# A nanobody against a Lactiplantibacillus bacteriocin immunity protein

The nanobody covers a largely helical surface of the Lactiplantibacillus bacteriocin immunity protein, along with a short connecting loop.

Target sequence: MCNVKSEVQGIIQDLYQELAPTAANQEIRAALLKAHQQLKQAPQLDHALIKRLTNDVTYNIFTKQLRLTPTENLLVSELLSVSHRLSA

Starting nanobody: EVQLVESGGGLVQAGGSLRLSCAASGFIPSLGITGWYRQAPGKQRVVVASITSGGITNYANSVKGRFTISRDNAKNTVYLQMNSLKPEDTAVYYCARIVFFGDGQTYSWGQGTQVTVSS

A model of the two together, with the target as the first chain:
């Protein structure tokens, strides 16, 4: 059985650590921290939380035209992939 | 390499509607964000709407309830349905796309399409 909650928790933790604490990254880092706390408290994976997190991350990248590091790109692509799987 | 072609702009009376299209050609990776910016004369280019490969949408507050972004995966096209148009919606509208593939990302921009709303 695929443990999607653990997969997402790992992505969130790793992306938070990779994103430098700059003004440009502040909103994404805050969204990751909020999602981290909410997932710890949830008995099961909340698909809506993952969609909201994905939305906040991607919208900030799009609107601020952020250029991510290779590691950050991998983590964002993993988040998009998980979100896509949950929407299907 | 992805190329973006916008269409659907033009002149319309206030209260009218237009539908912009952003067709993508070339190889189209499955993970990304496509959206629309606009730039009014003398102003900065700002985001209007965006849609992720998973279907998650966002809108600027000034267009919520009037504009709808959607996608047609079969045609590799993203649409912006603009209803209840106002003179302040007058701008050049640009399609933009971010694609994520492995450890890389690319940005692509269209050349823009003029939307003019007369009162």
């Amino acid at each position: 059985m695929c443990n999607v909650k653990s997969e997402v928790q790992g992505i969130i933790q790793d992306l938070y650590q990779e994103l430098a604490p700059t003004a440009a990254n502040q909103e994404i880092r805050a969204a990751l921290l909020k999602a981290h706390q909410q997932l710890k408290q949830a008995p099961q994976l909340d698909h809506a939380l993952i969609k909201r997190l994905t939305n906040d991350v991607t919208y900030n990248i799009f609107t601020k035209q952020l250029r991510l590091t290779p590691t950050e790109n991998l983590l964002v692509s993993e988040l998009l992939s998980v979100s896509h799987r949950l929407s299907a | 390499e992805v190329q973006l072609v916008e269409s659907g702009g033009g002149l319309v009376q206030a209260g009218g509607s237009l539908r912009l299209s952003c067709a993508a050609s070339g190889f189209i990776p499955s993970l990304g964000i496509t959206g629309w910016y606009r730039q009014a004369p003398g102003k900065q280019r700002v985001v209007v709407a965006s849609i992720t490969s998973g279907g998650i949408t966002n809108y600027a507050n000034s267009v919520k309830g009037r504009f709808t972004i959607s996608r047609d995966n079969a045609k590799n096209t993203v649409y912006l349905q603009m209803n209840s148009l106002k003179p302040e919606d007058t701008a050049v509208y640009y399609c933009a796309r971010i694609v994520f593939f492995g450890d890389g990302q690319t940005y692509s921009w269209g050349q823009g399409t003029q939307v003019t709303v007369s009162s």

Every structure and outcome here reflects a prediction model's assessment, not a laboratory measurement. Numbering is sequential along each chain and follows no antibody scheme. All substitutions are in the binder, whose recognition loops are CDR1, CDR2 and CDR3. Each round is compared with the baseline, the best design so far, and only improvements are carried forward.

## CDR3 and its surroundings

Round 1. What does G102Y do in CDR3?

Result: Predicted affinity is lower. Gly102 only grazes target Asn73, Leu74 and Ser77. Tyrosine packs against Leu74, but binder Asp103 loses its contacts with target Pro70 and Asn73, and its neighbours take over the backbone hydrogen bonding to Asn73. This rearrangement may cost more than the ring contributes.

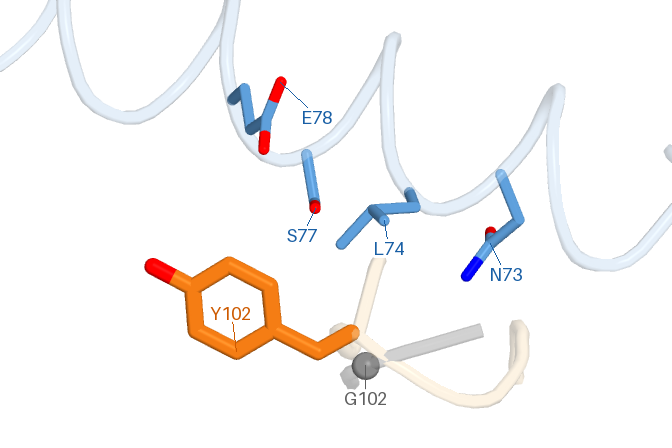
G102Y, with the old residue gray and the new one orange, beside target Asn73, Leu74, Ser77 and Glu78 in blue. Only one of the repeated predictions is pictured each time, with dashes for its possible hydrogen bonds; the text follows the consensus of the predictions, so the two can differ.

Round 2. How does Q105E, a swap of amide for acid in CDR3, fare?

Result: The design is far less likely to bind, by the model. Gln105 hydrogen-bonds to the backbone of target Leu66 and Leu68, while the variant has no reliable placement. Glutamate cannot donate hydrogen bonds to backbone carbonyls, a plausible cause.

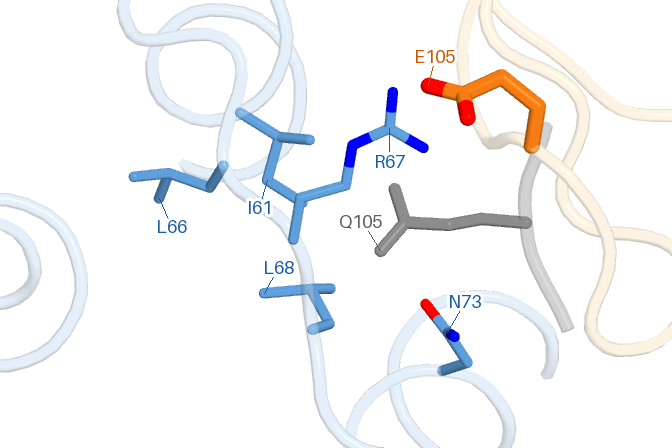
Q105E, laid onto the baseline's pose, with target Leu66, Arg67 and Leu68.

Round 3. What happens when G104Y adds a ring to CDR3?

Result: The substitution is predicted to be neutral. Glycine and tyrosine both just brush target Asn73, so the ring adds no packing. Binder Trp109 loses contact with target Gln65 at no evident cost.

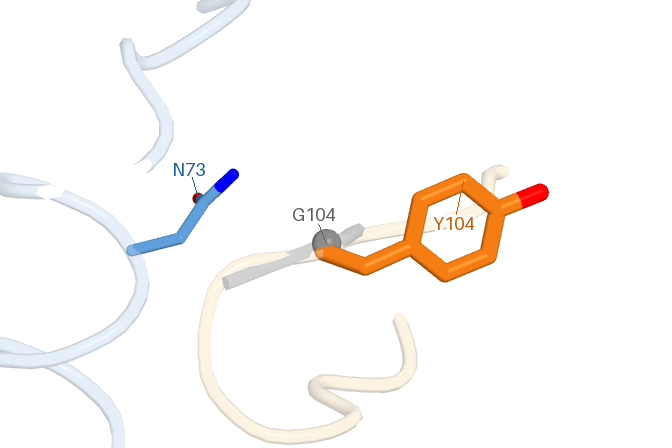
G104Y beside target Asn73.

Round 4. What about G102A, which adds a methyl group to CDR3?

Result: The modelled interaction gets weaker. Alanine merely skims target Pro70. Some contacts form elsewhere, but binder Asp103 leaves Pro70 and binder Leu31 leaves target Leu80 and Ser81. Since small and large replacements both lose, the loop may need glycine's backbone freedom.

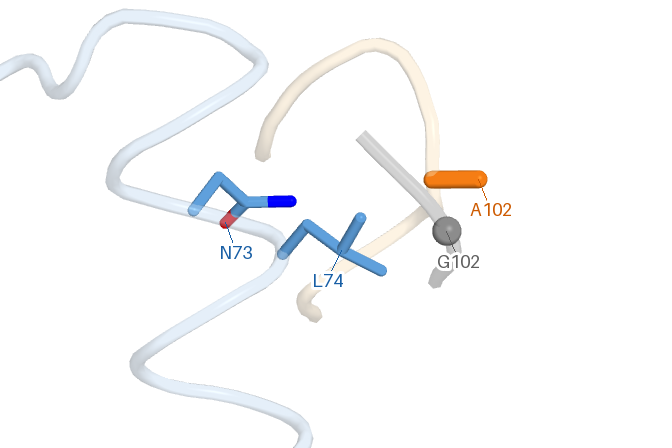
G102A near target Asn73 and Leu74.

Round 5. How do N58L in CDR2 and Q105K in CDR3 act together?

Result: Predicted affinity is much lower, and the model cannot place the binder with confidence. Leucine cannot make Asn58's hydrogen bond to target Asn55, and lysine would put a positive charge near target Arg67. Either could be responsible.

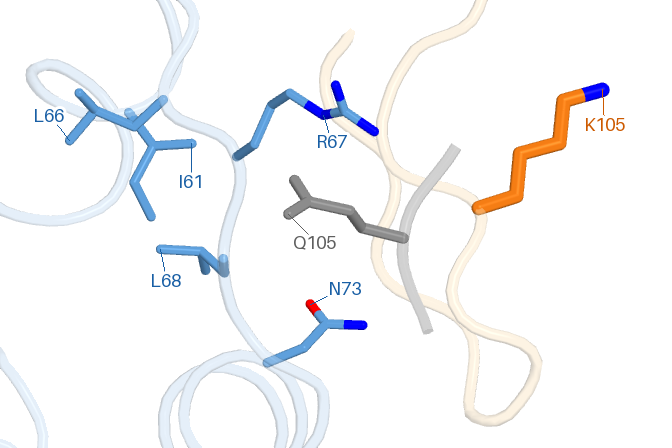
Q105K with target Leu66, Arg67 and Leu68.

## The CDR1 side

Round 6. What follows from enlarging a CDR1 side chain with I33F?

Result: It is predicted to be strongly deleterious. Ile33 rests against target Thr58 and Phe62, whereas the variant yields no dependable complex. The rigid ring probably overfills that space.

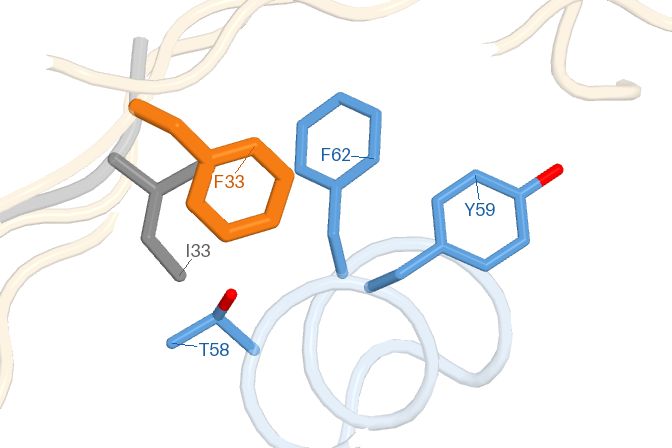
I33F with target Thr58, Tyr59 and Phe62.

Round 7. And T34W, one position along?

Result: Binding becomes less likely, by the model. Both side chains make only marginal contact with target Phe62, so the contacts leave this loss unexplained.

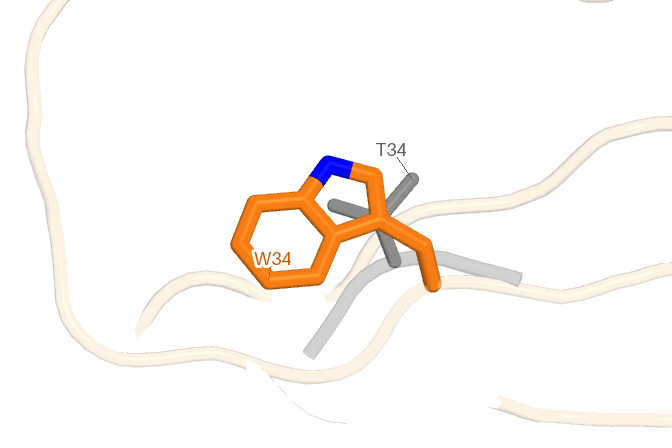
T34W, with no target residue close enough to draw.

Round 8. What is the effect of the polar substitution L31N in CDR1?

Result: Predicted affinity is about the same. Leucine lies against target Ser77, Leu80 and Ser81. Asparagine keeps the Leu80 contact and hydrogen-bonds to Ser77, perhaps offsetting the lost packing.

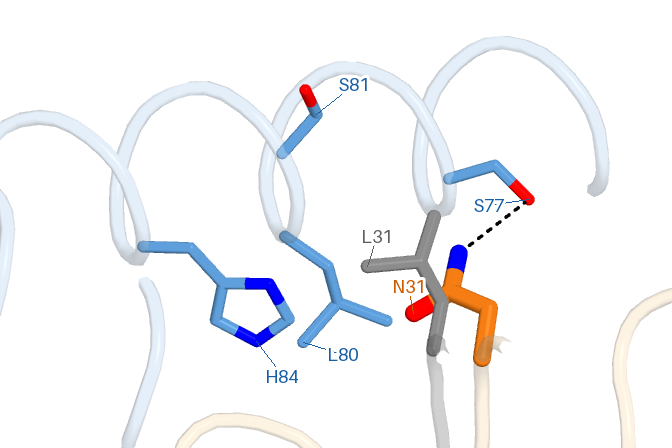
L31N with target Ser77, Leu80, Ser81 and His84.

## Across CDR2 and CDR3

Round 9. What comes of pairing I56N in CDR2 with Q105F in CDR3?

Result: The modelled interaction gets far weaker, with no trustworthy arrangement of the chains. In the baseline, Ile56 meets target Lys51, Thr54 and Asn55, and Gln105 makes hydrogen bonds that phenylalanine cannot. This round alone cannot separate the two effects.

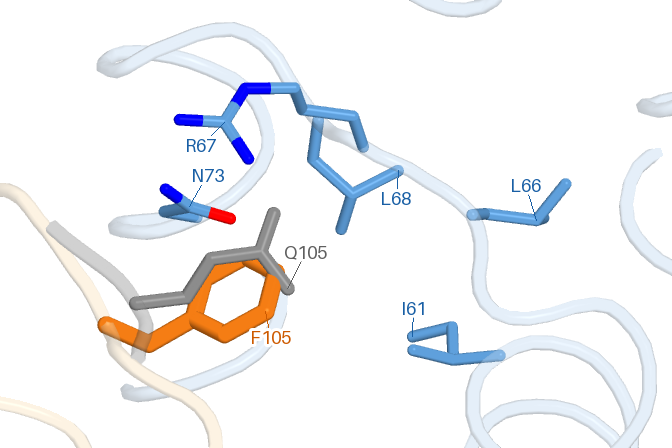
Q105F with target Leu66, Arg67 and Leu68.

Round 10. What comes of pairing G104S with Y107F in CDR3?

Result: The pair is predicted to be beneficial and joins the baseline. Ser104, like glycine, hardly reaches target Asn73. Phe107 keeps tyrosine's packing on target Gln65 but lacks its hydrogen bond to the Leu66 backbone. Binder Tyr37 gains a hydrogen bond to Gln65, while binder Gln105 and Trp109 give up some contact. Neither substitution can be credited alone.

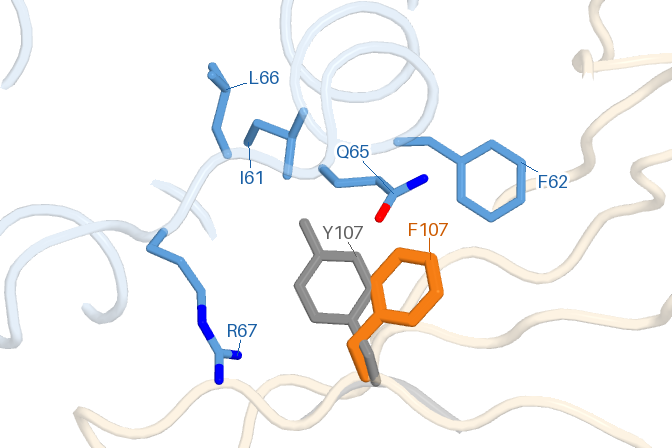
Y107F with target Gln65, Leu66 and Arg67.

Round 11. What does I56N do by itself?

Result: The modelled interaction is essentially unchanged. Asparagine retains only target Asn55 among isoleucine's partners, while binder Gly102 gains a hydrogen bond to target Ser77. This points to Q105F as the problem in round 9, although the baseline has since changed.

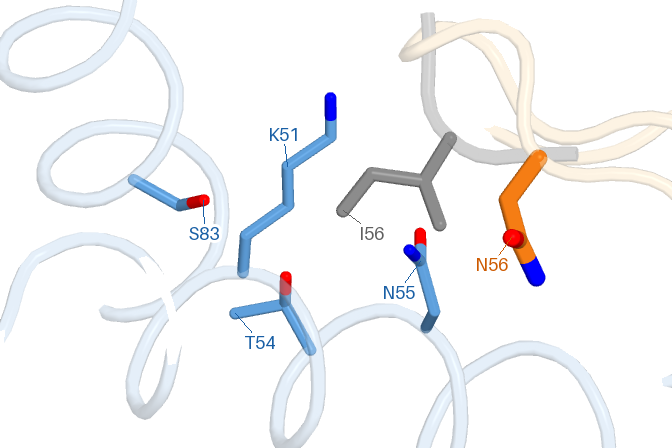
I56N with target Lys51, Thr54 and Asn55.

Round 12. How does CDR2 respond to N58T?

Result: Predicted affinity drops. Threonine, like asparagine, hydrogen-bonds to target Asn55 and sits against target Tyr59. Elsewhere, binder Tyr37 loses its bond to target Gln65 and binder Gln105 regains one to target Leu68. These contacts offer no clear explanation.

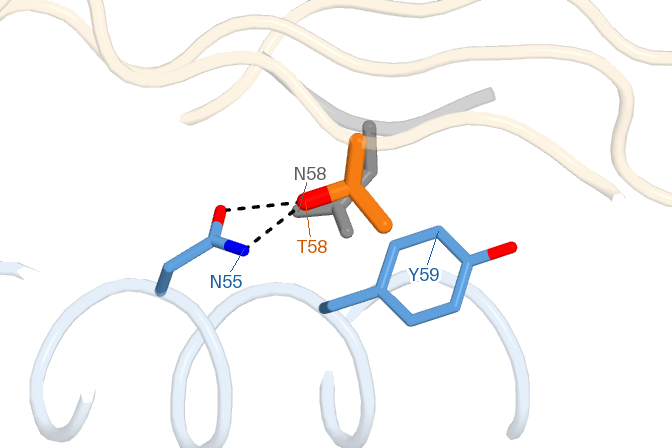
N58T with target Asn55 and Tyr59.

Round 13. Does V99S in CDR3 make a difference?

Result: The design is more likely to bind, by the model, and Ser99 is kept. Neither valine nor serine steadily touches the target. However, the backbone of binder Gly102 gains hydrogen bonds to target Asn73, Leu74 and Ser77, while a few contacts elsewhere lapse. The benefit is probably indirect, through the shape of the loop.

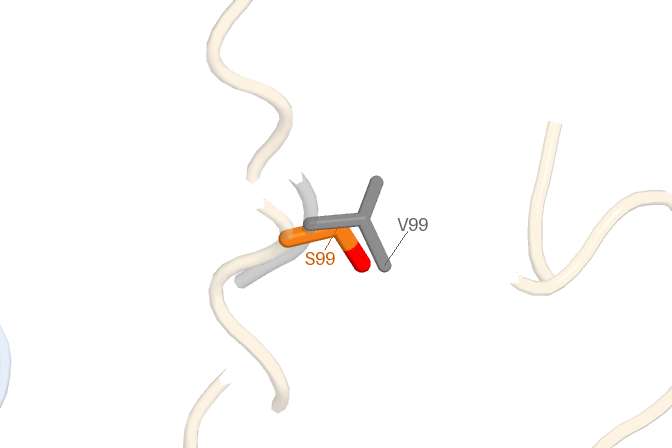
V99S, with no target residue near enough to show.

Round 14. What does T52N change in CDR2?

Result: The modelled interaction gets stronger, and Asn52 enters the baseline. Thr52 by now only grazes target Asn55 and Thr58. Asparagine hydrogen-bonds to Thr58, suggesting that its longer reach suits this polar patch.

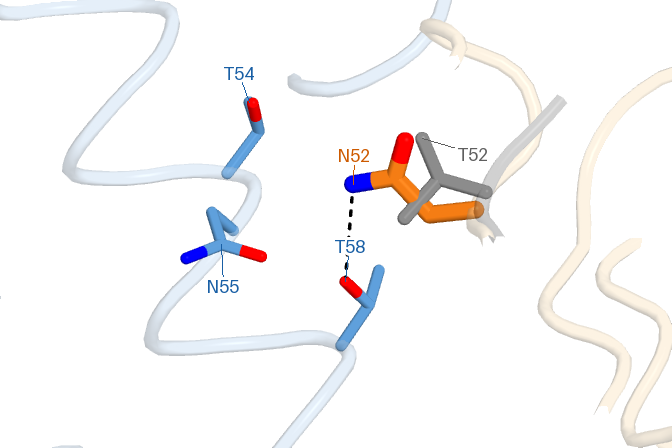
T52N with target Thr54, Asn55 and Thr58.

## Around target Phe62 and the adjoining loop

Round 15. How does G35P in CDR1 fare?

Result: Predicted affinity falls sharply. Gly35 lies at the fringe of target Phe62, and the proline variant has no convincing docked position. Proline restricts the backbone and removes its amide hydrogen, which may distort the strand supporting this face.

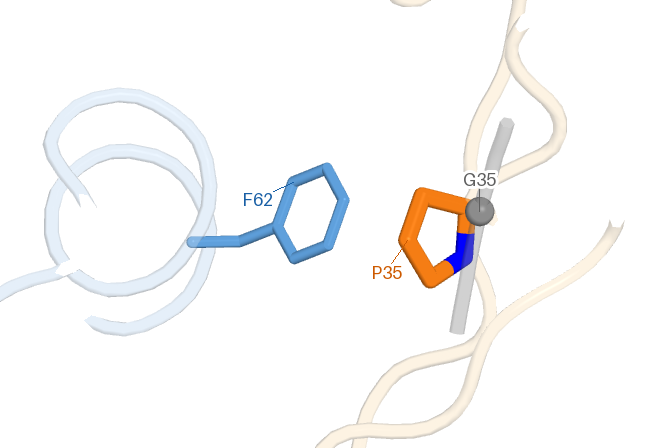
G35P beside target Phe62.

Round 16. What happens with I33V in CDR1 plus the reversion F107Y in CDR3?

Result: Together they are predicted to be strongly deleterious. Val33 still meets target Thr58 and Phe62, and Tyr107 adds hydrogen bonds to the backbone of target Gln65 and Leu66. Yet binder Gly102 loses its bonds to target Asn73 and Leu74. Looser packing by valine or a shifted CDR3 could explain the loss, but neither substitution is isolated.

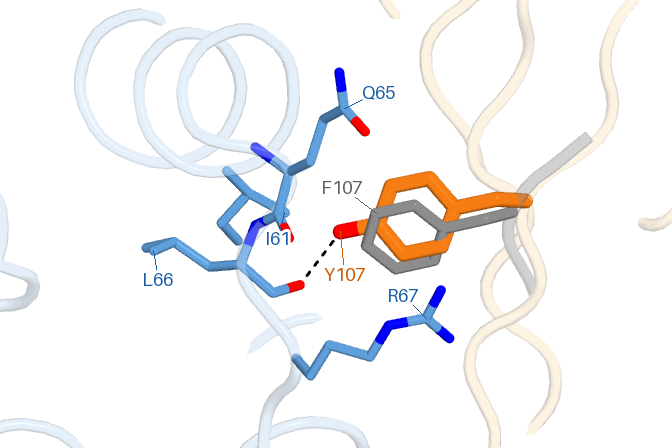
F107Y with target Ile61, Gln65, Leu66 and Arg67.

## The whole interface

The best design comes from round 14 and carries T52N, V99S, G104S and Y107F. Its predicted affinity is far higher than the starting nanobody's, and its interface is modelled with confidence.

Final nanobody: EVQLVESGGGLVQAGGSLRLSCAASGFIPSLGITGWYRQAPGKQRVVVASINSGGITNYANSVKGRFTISRDNAKNTVYLQMNSLKPEDTAVYYCARISFFGDSQTFSWGQGTQVTVSS

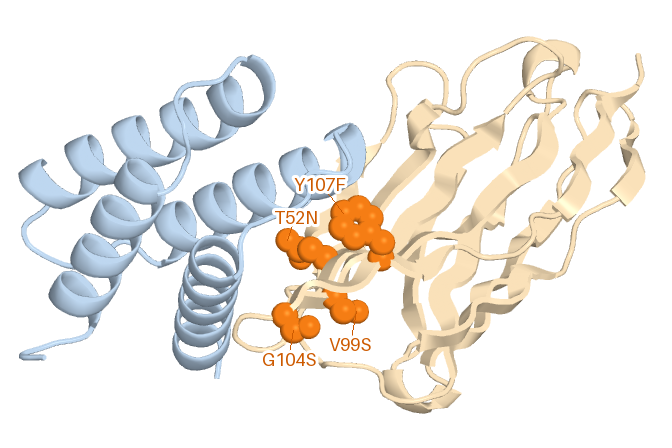
The final complex, with the target pale blue, the binder pale orange and the substituted side chains as orange spheres.

The predictions favor a hydrophobic cradle for target Phe62, formed by binder residues including Ile33, Tyr37, Val47 and Ile98. Beside it, binder Phe100 covers target Ile61, Val76 and Leu80. Of these binder positions only 33 is varied, and isoleucine fares best.

Around this core, the model prefers amides on the binder: Asn52 for target Thr58, Asn58 for target Asn55, and Gln105 for the backbone of the target's loop. In CDR3 it also favors glycine at 102, serine at 99, and Ser104 paired with Phe107. Binder positions 31 and 56 accept either their original aliphatic residue or asparagine.

The predictions argue against replacing binder Gln105, adding a side chain at 102, putting large rings at 33 or 34, or introducing proline at 35. A new local contact is no guarantee of higher predicted affinity, especially when CDR3 loses its existing contacts in exchange.